Mutational analysis of a nanobody against an Opitutaceae polyketide cyclase / dehydrase and lipid transport protein

The target is a polyketide cyclase / dehydrase and lipid transport protein from Opitutaceae, or possibly one domain of it.

Target sequence: MQTRLLTLTLAAPRATAFNFLADIENLPAWTGGLCEWVELHREGWWAYTALGELAVETKVDDIAGVIDLSLRHVSGWSLVIPLRVRSDGEGGALVHAACRQTAGLTDEHYERLFEALLTGLRELPAQLHPELAVA

Starting nanobody sequence: QVQLQESGGGLVQAGGSLRLSCAASGSIPNVPEMGWYRQAPGKEREQVAGIDSSGRTYYADSVKGRFTISRDNDTVYLQMNSLKPEDTAVYYCAADPDFGVLVKITVTYWGQGTQVTVSS

Folding the sequences together gives this model.
Amino acid sequence: MQTRLLTLTLAAPRATAFNFLADIENLPAWTGGLCEWVELHREGWWAYTALGELAVETKVDDIAGVIDLSLRHVSGWSLVIPLRVRSDGEGGALVHAACRQTAGLTDEHYERLFEALLTGLRELPAQLHPELAVA
Amino acid sequence: QVQLQESGGGLVQAGGSLRLSCAASGSIPNVPEMGWYRQAPGKEREQVAGIDSSGRTYYADSVKGRFTISRDNDTVYLQMNSLKPEDTAVYYCAADPDFGVLVKITVTYWGQGTQVTVSS
């Protein structure tokens, strides 16, 4: 089982990055095509992904900069992506993400998850400041 | 996918030498720092040596003058001389390549470790 730690630096303010990442409706925008869309059902949020339908669980602490994202499959495995968002001290933000391979996730599926997350994080600056990404 | 493979560990008598190597495989666009860590039984993993892309080095006080880190592109080496029984540990290679395009995105990778055993 693997865990990969990613560190992303952003010019966007901490609050902008935190609020964007903490909003479940933004999952399709930054997960690199893994999550195609989300729906709110009576029992909570669901993510519709290339790996199936996953129940969304988040724990958020804005003061600590914590977003603990978990996407649970009915068969019992989960995609677990803890995020930490901090100020860089110069008006920007640092995002730390852990990409965890939980039990039941094959090495091949884990690699696809990691590549999707990496692709999505490369696009995150444009999602936060679309006017800066277009000439 | 990026993988790190250590080699060169083994059993050696005190005062002896070993040379560890760690090769990175896969697409690695930029690896600004690579290094060696060790973990003895019942202890926390500690950094032993590091080297950045410009060739600047770091050494733990306990190994200064005995260990030399060097780098050839994406391969890192640790020459260990004058080995002592307290150097006995599992030695891990680490790398933090940058996968970003417009912004820096670093990812930390670890090797599986290689055992170094120094007998008195």

All structures and judgments of binding here are computed predictions, and none has been tested by experiment.

Design 1 introduces p.Phe99Glu, p.Val101Ile and p.Thr108Arg into the nanobody's CDR3 loop (numbering is sequential along each chain). Its parent, the starting nanobody, cannot be placed reliably on the target, so the old residues have no assignable contacts. By the model, the new design is less likely to bind. It also lacks a dependable placement, which leaves the decline unexplained, and the mutations are dropped.

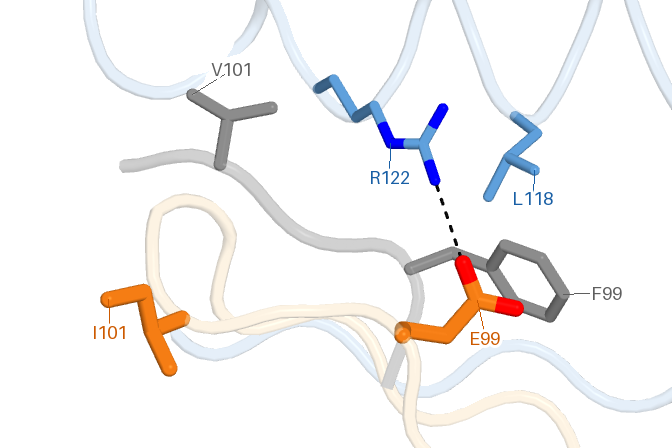
Binder mutations p.Phe99Glu and p.Val101Ile with target Leu118 and Arg122, showing old side chains in gray, new ones in orange and target residues in blue. The close-ups each come from a single predicted structure, whose polar contacts are dashed; the discussion ignores those that don't recur across predictions.

Design 2 makes p.Phe99Ile, p.Thr106Val and p.Thr108Met in the same loop, again at residues with no defined partners. The predicted likelihood of binding falls. Replacing two threonines with more hydrophobic residues in this combination yields no credible complex to interpret, and the starting nanobody remains the parent.

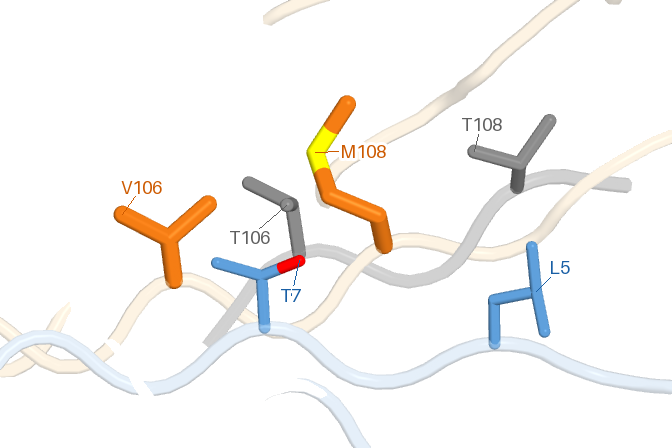
Binder mutations p.Thr106Val and p.Thr108Met with target Leu5 and Thr7.

Design 3 combines p.Pro32Lys in CDR1 with p.Gly100Asp and p.Ile105Leu in CDR3, where the parent likewise has no established contacts. The model finds it more likely to bind, and it becomes the parent. An interface now emerges. Binder Asp100 forms a salt bridge with target Arg122, and binder Leu105 rests against Leu8 on a target strand and Leu118, Leu121 and Arg122 on the helical surface. Binder Lys32 makes no lasting contact. A complementary charge beside a leucine cluster plausibly anchors the loop, although no single mutation can be credited.

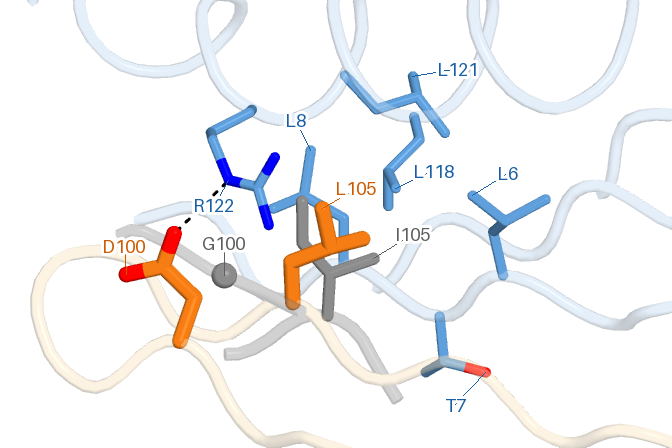
Binder mutations p.Ile105Leu and p.Gly100Asp with target Leu6, Thr7, Leu8, Leu118, Leu121 and Arg122.

Design 4 carries p.Lys104Gln, p.Leu105Tyr and p.Thr108Tyr. In the parent, Leu105 occupies the leucine cluster, while Lys104 and Thr108 form backbone hydrogen bonds with target Thr9 and Leu5, respectively, as paired β-strands do. Lys104 also lies against Thr9. This design is far less likely to bind, by the model, and is discarded. Its position on the target is no longer defined. Tyrosine may be too large and polar for the site around position 105, though the other mutations could contribute.

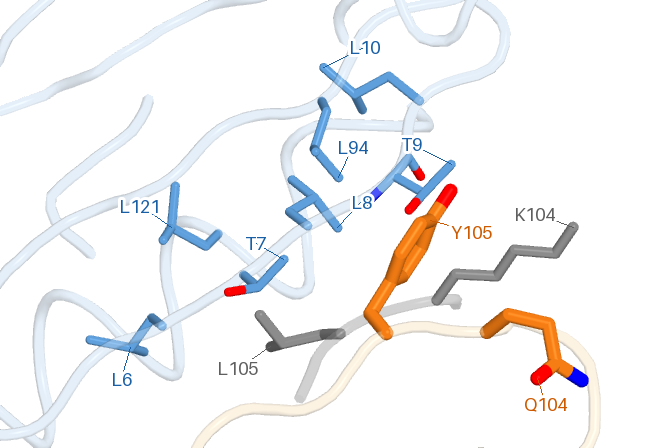
Binder mutations p.Leu105Tyr and p.Lys104Gln, overlaid on the parent's pose, with target Leu6 to Leu10, Leu94 and Leu121.

In design 5, the mutations are p.Asp100Glu, p.Thr108His and p.Tyr109His. The old residues supply the salt bridge to target Arg122, the backbone bond to Leu5 and packing against Arg4, respectively. Binding becomes much less likely in the model, so the parent stays. No reliable complex is obtained. Glutamate keeps the charge but reaches farther, and histidine offers arginine a smaller ring than tyrosine does, so altered geometry at either site could be responsible.

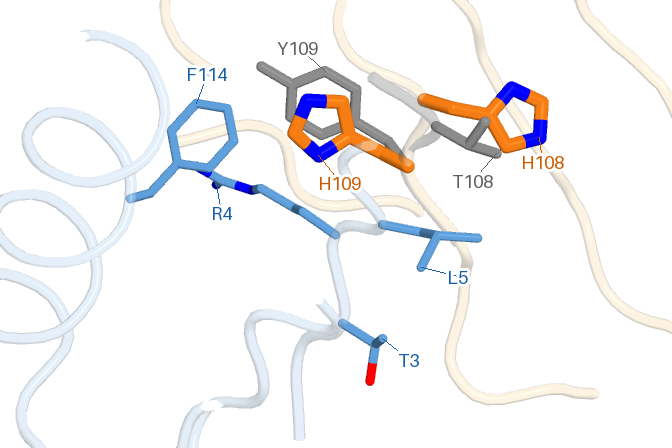
Binder mutations p.Thr108His and p.Tyr109His, overlaid on the parent's pose, with target Thr3, Arg4, Leu5 and Phe114.

Design 6 applies p.Lys104Val, p.Thr106Gly and p.Thr108Leu to the alternating residues whose backbones pair with target Thr9, Thr7 and Leu5. The model rates it far less likely to bind, and it is set aside. The nanobody has no settled orientation. Backbone bonds do not directly involve side chains, but glycine is flexible and favors strands much less than threonine does, so it may loosen the middle of the paired segment.

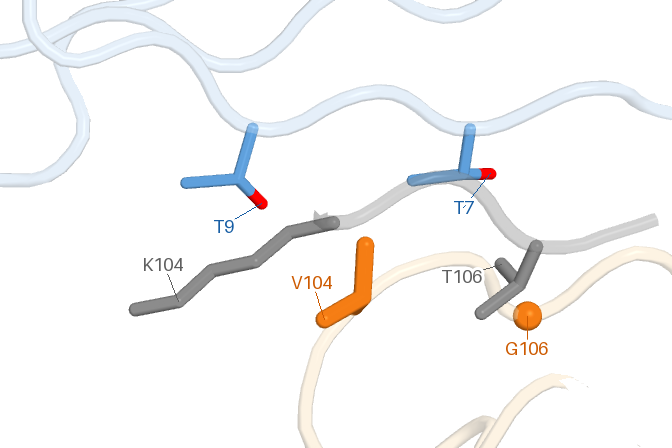
Binder mutations p.Lys104Val and p.Thr106Gly, overlaid on the parent's pose, with target Thr7 and Thr9.

Design 7 comprises p.Val103Leu, p.Leu105Val and p.Tyr109Asn. The parent's Val103 touches target Arg122 and Pro125, its Leu105 meets the leucine cluster, and its Tyr109 lies on Arg4. The modelled chance of binding drops sharply, and the parent is retained. New contacts cannot be assigned, but the smaller side chains at 105 and 109 may fall short of their partners, while leucine at 103 may crowd its site.

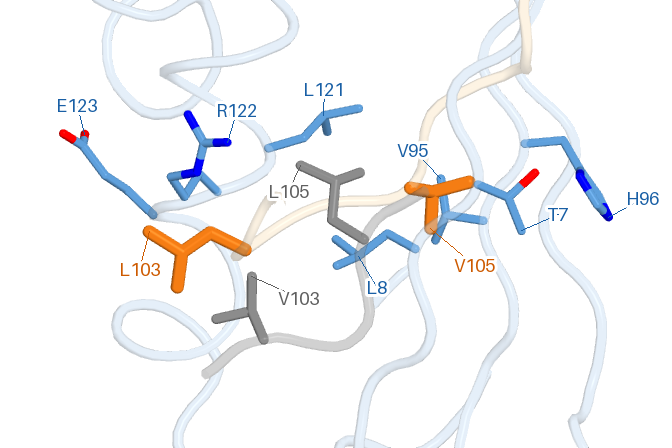
Binder mutations p.Leu105Val and p.Val103Leu, overlaid on the parent's pose, with target residues including Thr7, Leu8, Leu121 and Arg122.

Design 8 joins p.Asp100Glu and p.Val103Leu, at the residues facing target Arg122, with p.Tyr109Lys, at the residue facing Arg4. It is judged far less likely to bind by the model and is not kept. No trustworthy placement results. Lysine would bring a positive charge near target Arg4, but both other mutations also occur in earlier rejected designs, so repulsion is only one candidate explanation.

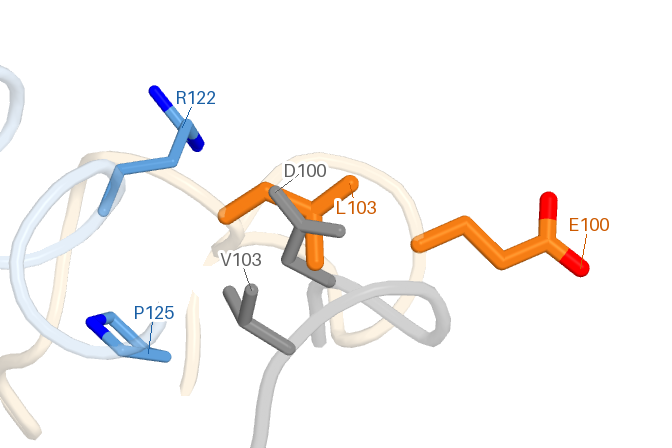
Binder mutations p.Val103Leu and p.Asp100Glu, overlaid on the parent's pose, with target Arg122 and Pro125.

Design 9 introduces p.Asp100Ser, p.Leu105Lys and p.Thr106Ile, where the parent engages target Arg122, the leucine cluster and the Thr7 backbone. The prediction makes binding much less likely, leaving the parent in place. The complex is again unresolved. Removing the acid while placing a lysine among leucines and beside target Arg122 probably works against both charge pairing and hydrophobic packing.

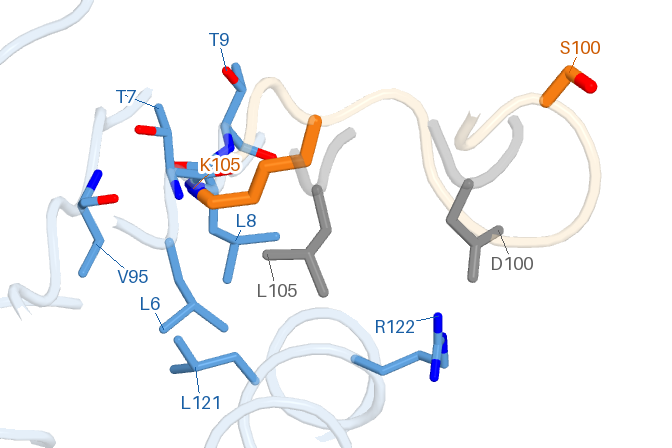
Binder mutations p.Leu105Lys and p.Asp100Ser, overlaid on the parent's pose, with target Leu6 to Thr9, Val95, Leu121 and Arg122.

Design 10 carries p.Ser54Asp in CDR2 with p.Phe99Val and p.Leu102Glu in CDR3. None of the old residues touches the target consistently. This design is more likely to bind, by the model, and is adopted as the parent. Binder Val99 now sits against target Leu118, whereas Asp54 and Glu102 find no stable partner. The compact valine may extend the hydrophobic contact with the helix, although its effect cannot be separated from that of the added negative charges.

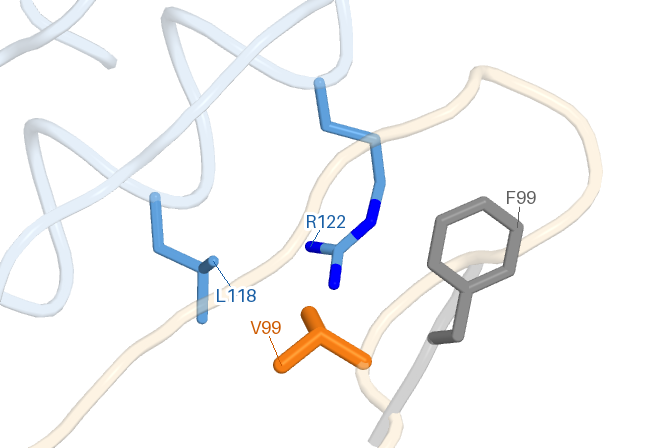
Binder mutation p.Phe99Val with target Leu118 and Arg122.

Design 11 alters the start of CDR3 through p.Asp96Glu, p.Pro97Val and p.Asp98Thr, all at residues without persistent target contacts. The model considers it far more likely to bind, and it becomes the parent. The new residues make no steady contacts either. Meanwhile, binder Gln1 and Gln3 stop packing against target Asp107 and Gln2, and binder Val2 loses a backbone hydrogen bond to target Arg4. The contacts therefore do not explain the gain. One possibility is that valine and threonine, which favor extended backbones, help CDR3 adopt its pairing shape.

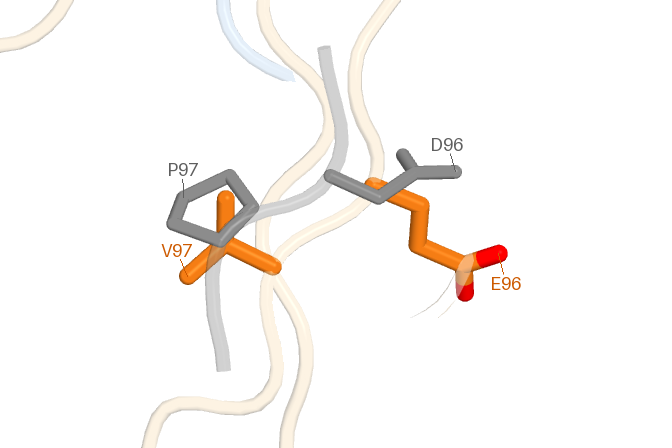
Binder mutations p.Asp96Glu and p.Pro97Val, with no target residue near enough to be drawn.

Design 12 makes p.Thr106Pro, p.Val107Leu and p.Tyr109Phe. In the parent, Thr106 pairs with the backbone of target Thr7, Val107 nestles against Leu6 and Phe114, and Tyr109 meets Arg4. Binding is predicted to be far less likely, and the mutations are dropped. The nanobody cannot be positioned with confidence. Proline lacks the amide hydrogen used in strand pairing and is a natural suspect, though the larger residue at 107 or the lost hydroxyl at 109 may also matter.

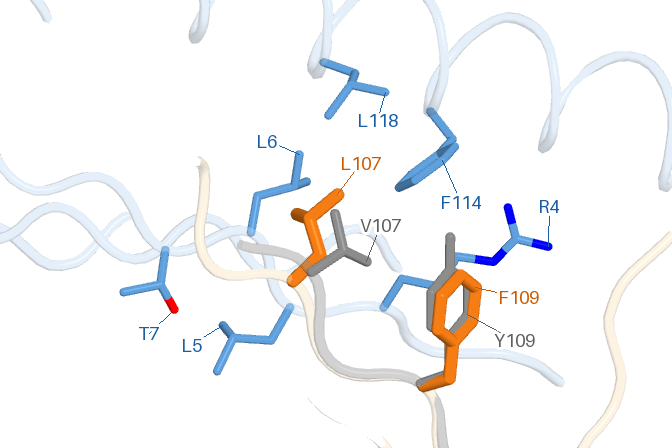
Binder mutations p.Val107Leu and p.Tyr109Phe, overlaid on the parent's pose, with target Arg4 to Thr7, Phe114 and Leu118.

In design 13, p.Asp100Tyr, p.Lys104Ser and p.Thr108Trp replace the salt-bridge partner of target Arg122 and the backbone partners of Thr9 and Leu5. By the model, the result is much less likely to bind, so the parent stands. Binder Tyr100 leans on target Leu118 and Arg122 with no salt bridge, and Ser104 only grazes Thr7, Leu8 and Thr9, without the backbone bond. Binder Trp108 keeps the bond to target Leu5 and adds packing there. Elsewhere, binder Glu102 takes up a salt bridge with Arg122 and Val103 reaches Leu8, but Leu105 leaves Leu118. The loop appears to shift, and its new contacts seem not to compensate for frayed pairing and a less well seated Leu105.

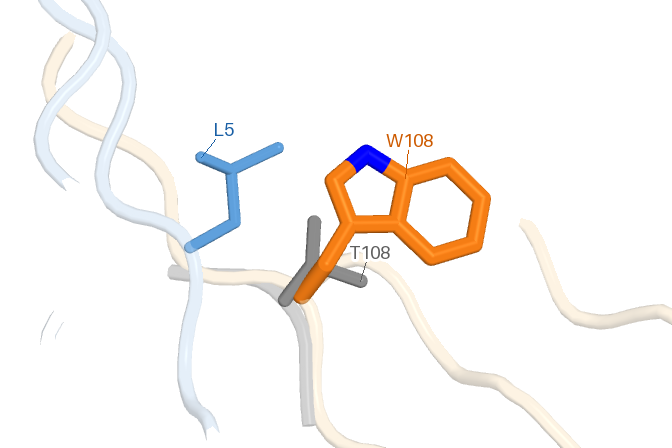
Binder mutation p.Thr108Trp with target Leu5.

Design 14 combines p.Val103Ser, p.Leu105Ile and p.Thr108Asn. In the current parent, Val103 contacts target Arg122 and Pro125, Leu105 contacts Leu8, Leu118 and Arg122, and Thr108 pairs with Leu5. The computed likelihood of binding is far lower, and the design is rejected. Binder Ile105 preserves the leucine's contacts and adds target Leu121, while Asn108 keeps its backbone bond. However, binder Ser103 merely brushes target Leu8, Thr9 and Arg122, and the neighboring Lys104 loses its backbone bond to Thr9. This suggests that valine at 103 helps hold down that end of the strand.

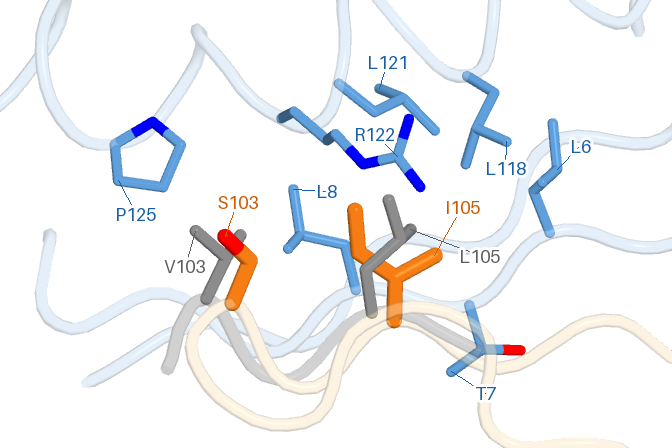
Binder mutations p.Leu105Ile and p.Val103Ser with target Leu6 to Leu8, Leu118, Leu121, Arg122 and Pro125.

Design 15 carries p.Val99Ser, p.Asp100Thr and p.Tyr109Trp, at residues that engage target Leu118, Arg122 and Arg4, respectively. The model deems it far less likely to bind, and the parent is unchanged. No dependable interface remains. Giving up a nonpolar side chain and the adjacent charge may release the loop from the helix, and the bulk of tryptophan could add to the cost.

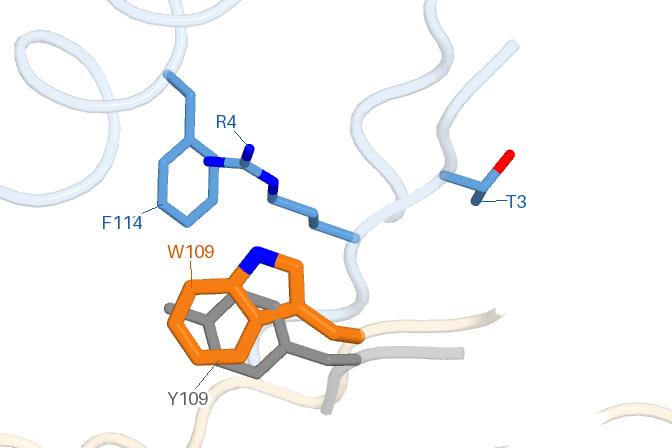
Binder mutation p.Tyr109Trp with target Thr3, Arg4 and Phe114.

Design 16 introduces p.Val99Ser, p.Val107Pro and p.Tyr109Leu. The old residues lie against target Leu118, the Leu6 and Phe114 pair, and Arg4, respectively. Binding is much less likely according to the model, and the design is discarded. Its placement is too uncertain to give contacts. Proline may distort the paired strand, while the other mutations remove a hydrophobic group and an aromatic ring on either side of it.

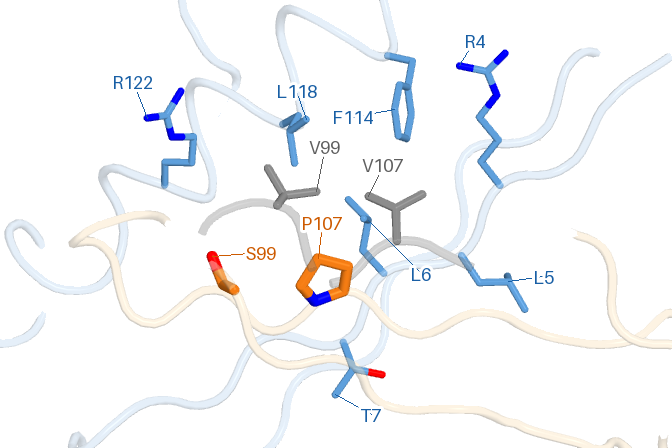
Binder mutations p.Val107Pro and p.Val99Ser with target Arg4 to Thr7, Phe114, Leu118 and Arg122.

The best design overall is design 11, which carries p.Pro32Lys, p.Ser54Asp, p.Asp96Glu, p.Pro97Val, p.Asp98Thr, p.Phe99Val, p.Gly100Asp, p.Leu102Glu and p.Ile105Leu. By the model it is far more likely to bind than the starting nanobody, although its interface is predicted with only moderate confidence.

Final nanobody sequence: QVQLQESGGGLVQAGGSLRLSCAASGSIPNVKEMGWYRQAPGKEREQVAGIDSDGRTYYADSVKGRFTISRDNDTVYLQMNSLKPEDTAVYYCAAEVTVDVEVKLTVTYWGQGTQVTVSS

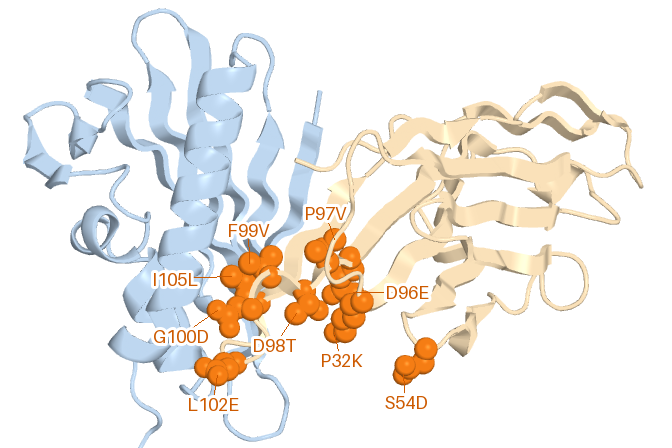
The whole final complex, with the target in pale blue, the binder in pale orange and side chains that differ from the start as orange spheres.

Against this target, the predictions favor a CDR3 that pairs as a strand, with binder Lys104, Thr106 and Thr108 bonded to the backbone of target Thr9, Thr7 and Leu5. They favor aliphatic side chains alongside these: Val103 against target Arg122 and Pro125, Leu105 against Leu8, Leu118 and Arg122, and Val107 against Leu6 and Phe114. The preferred flanking residues are a small hydrophobic one at 99 for target Leu118, aspartate at 100 for Arg122 and tyrosine at 109 for Arg4. Binder Gln1 also touches target Arg4 and hydrogen-bonds to Glu115. Glutamate, valine and threonine at binder positions 96 to 98 are favored as a group, despite making no steady contact.

The predictions disfavor combinations that put proline or glycine in the paired segment, place serine at 99 or 103, put a charged, aromatic or shorter residue at 105, or replace Asp100 or Tyr109, even conservatively. Because every design changes several residues together, these preferences at single positions remain inferences.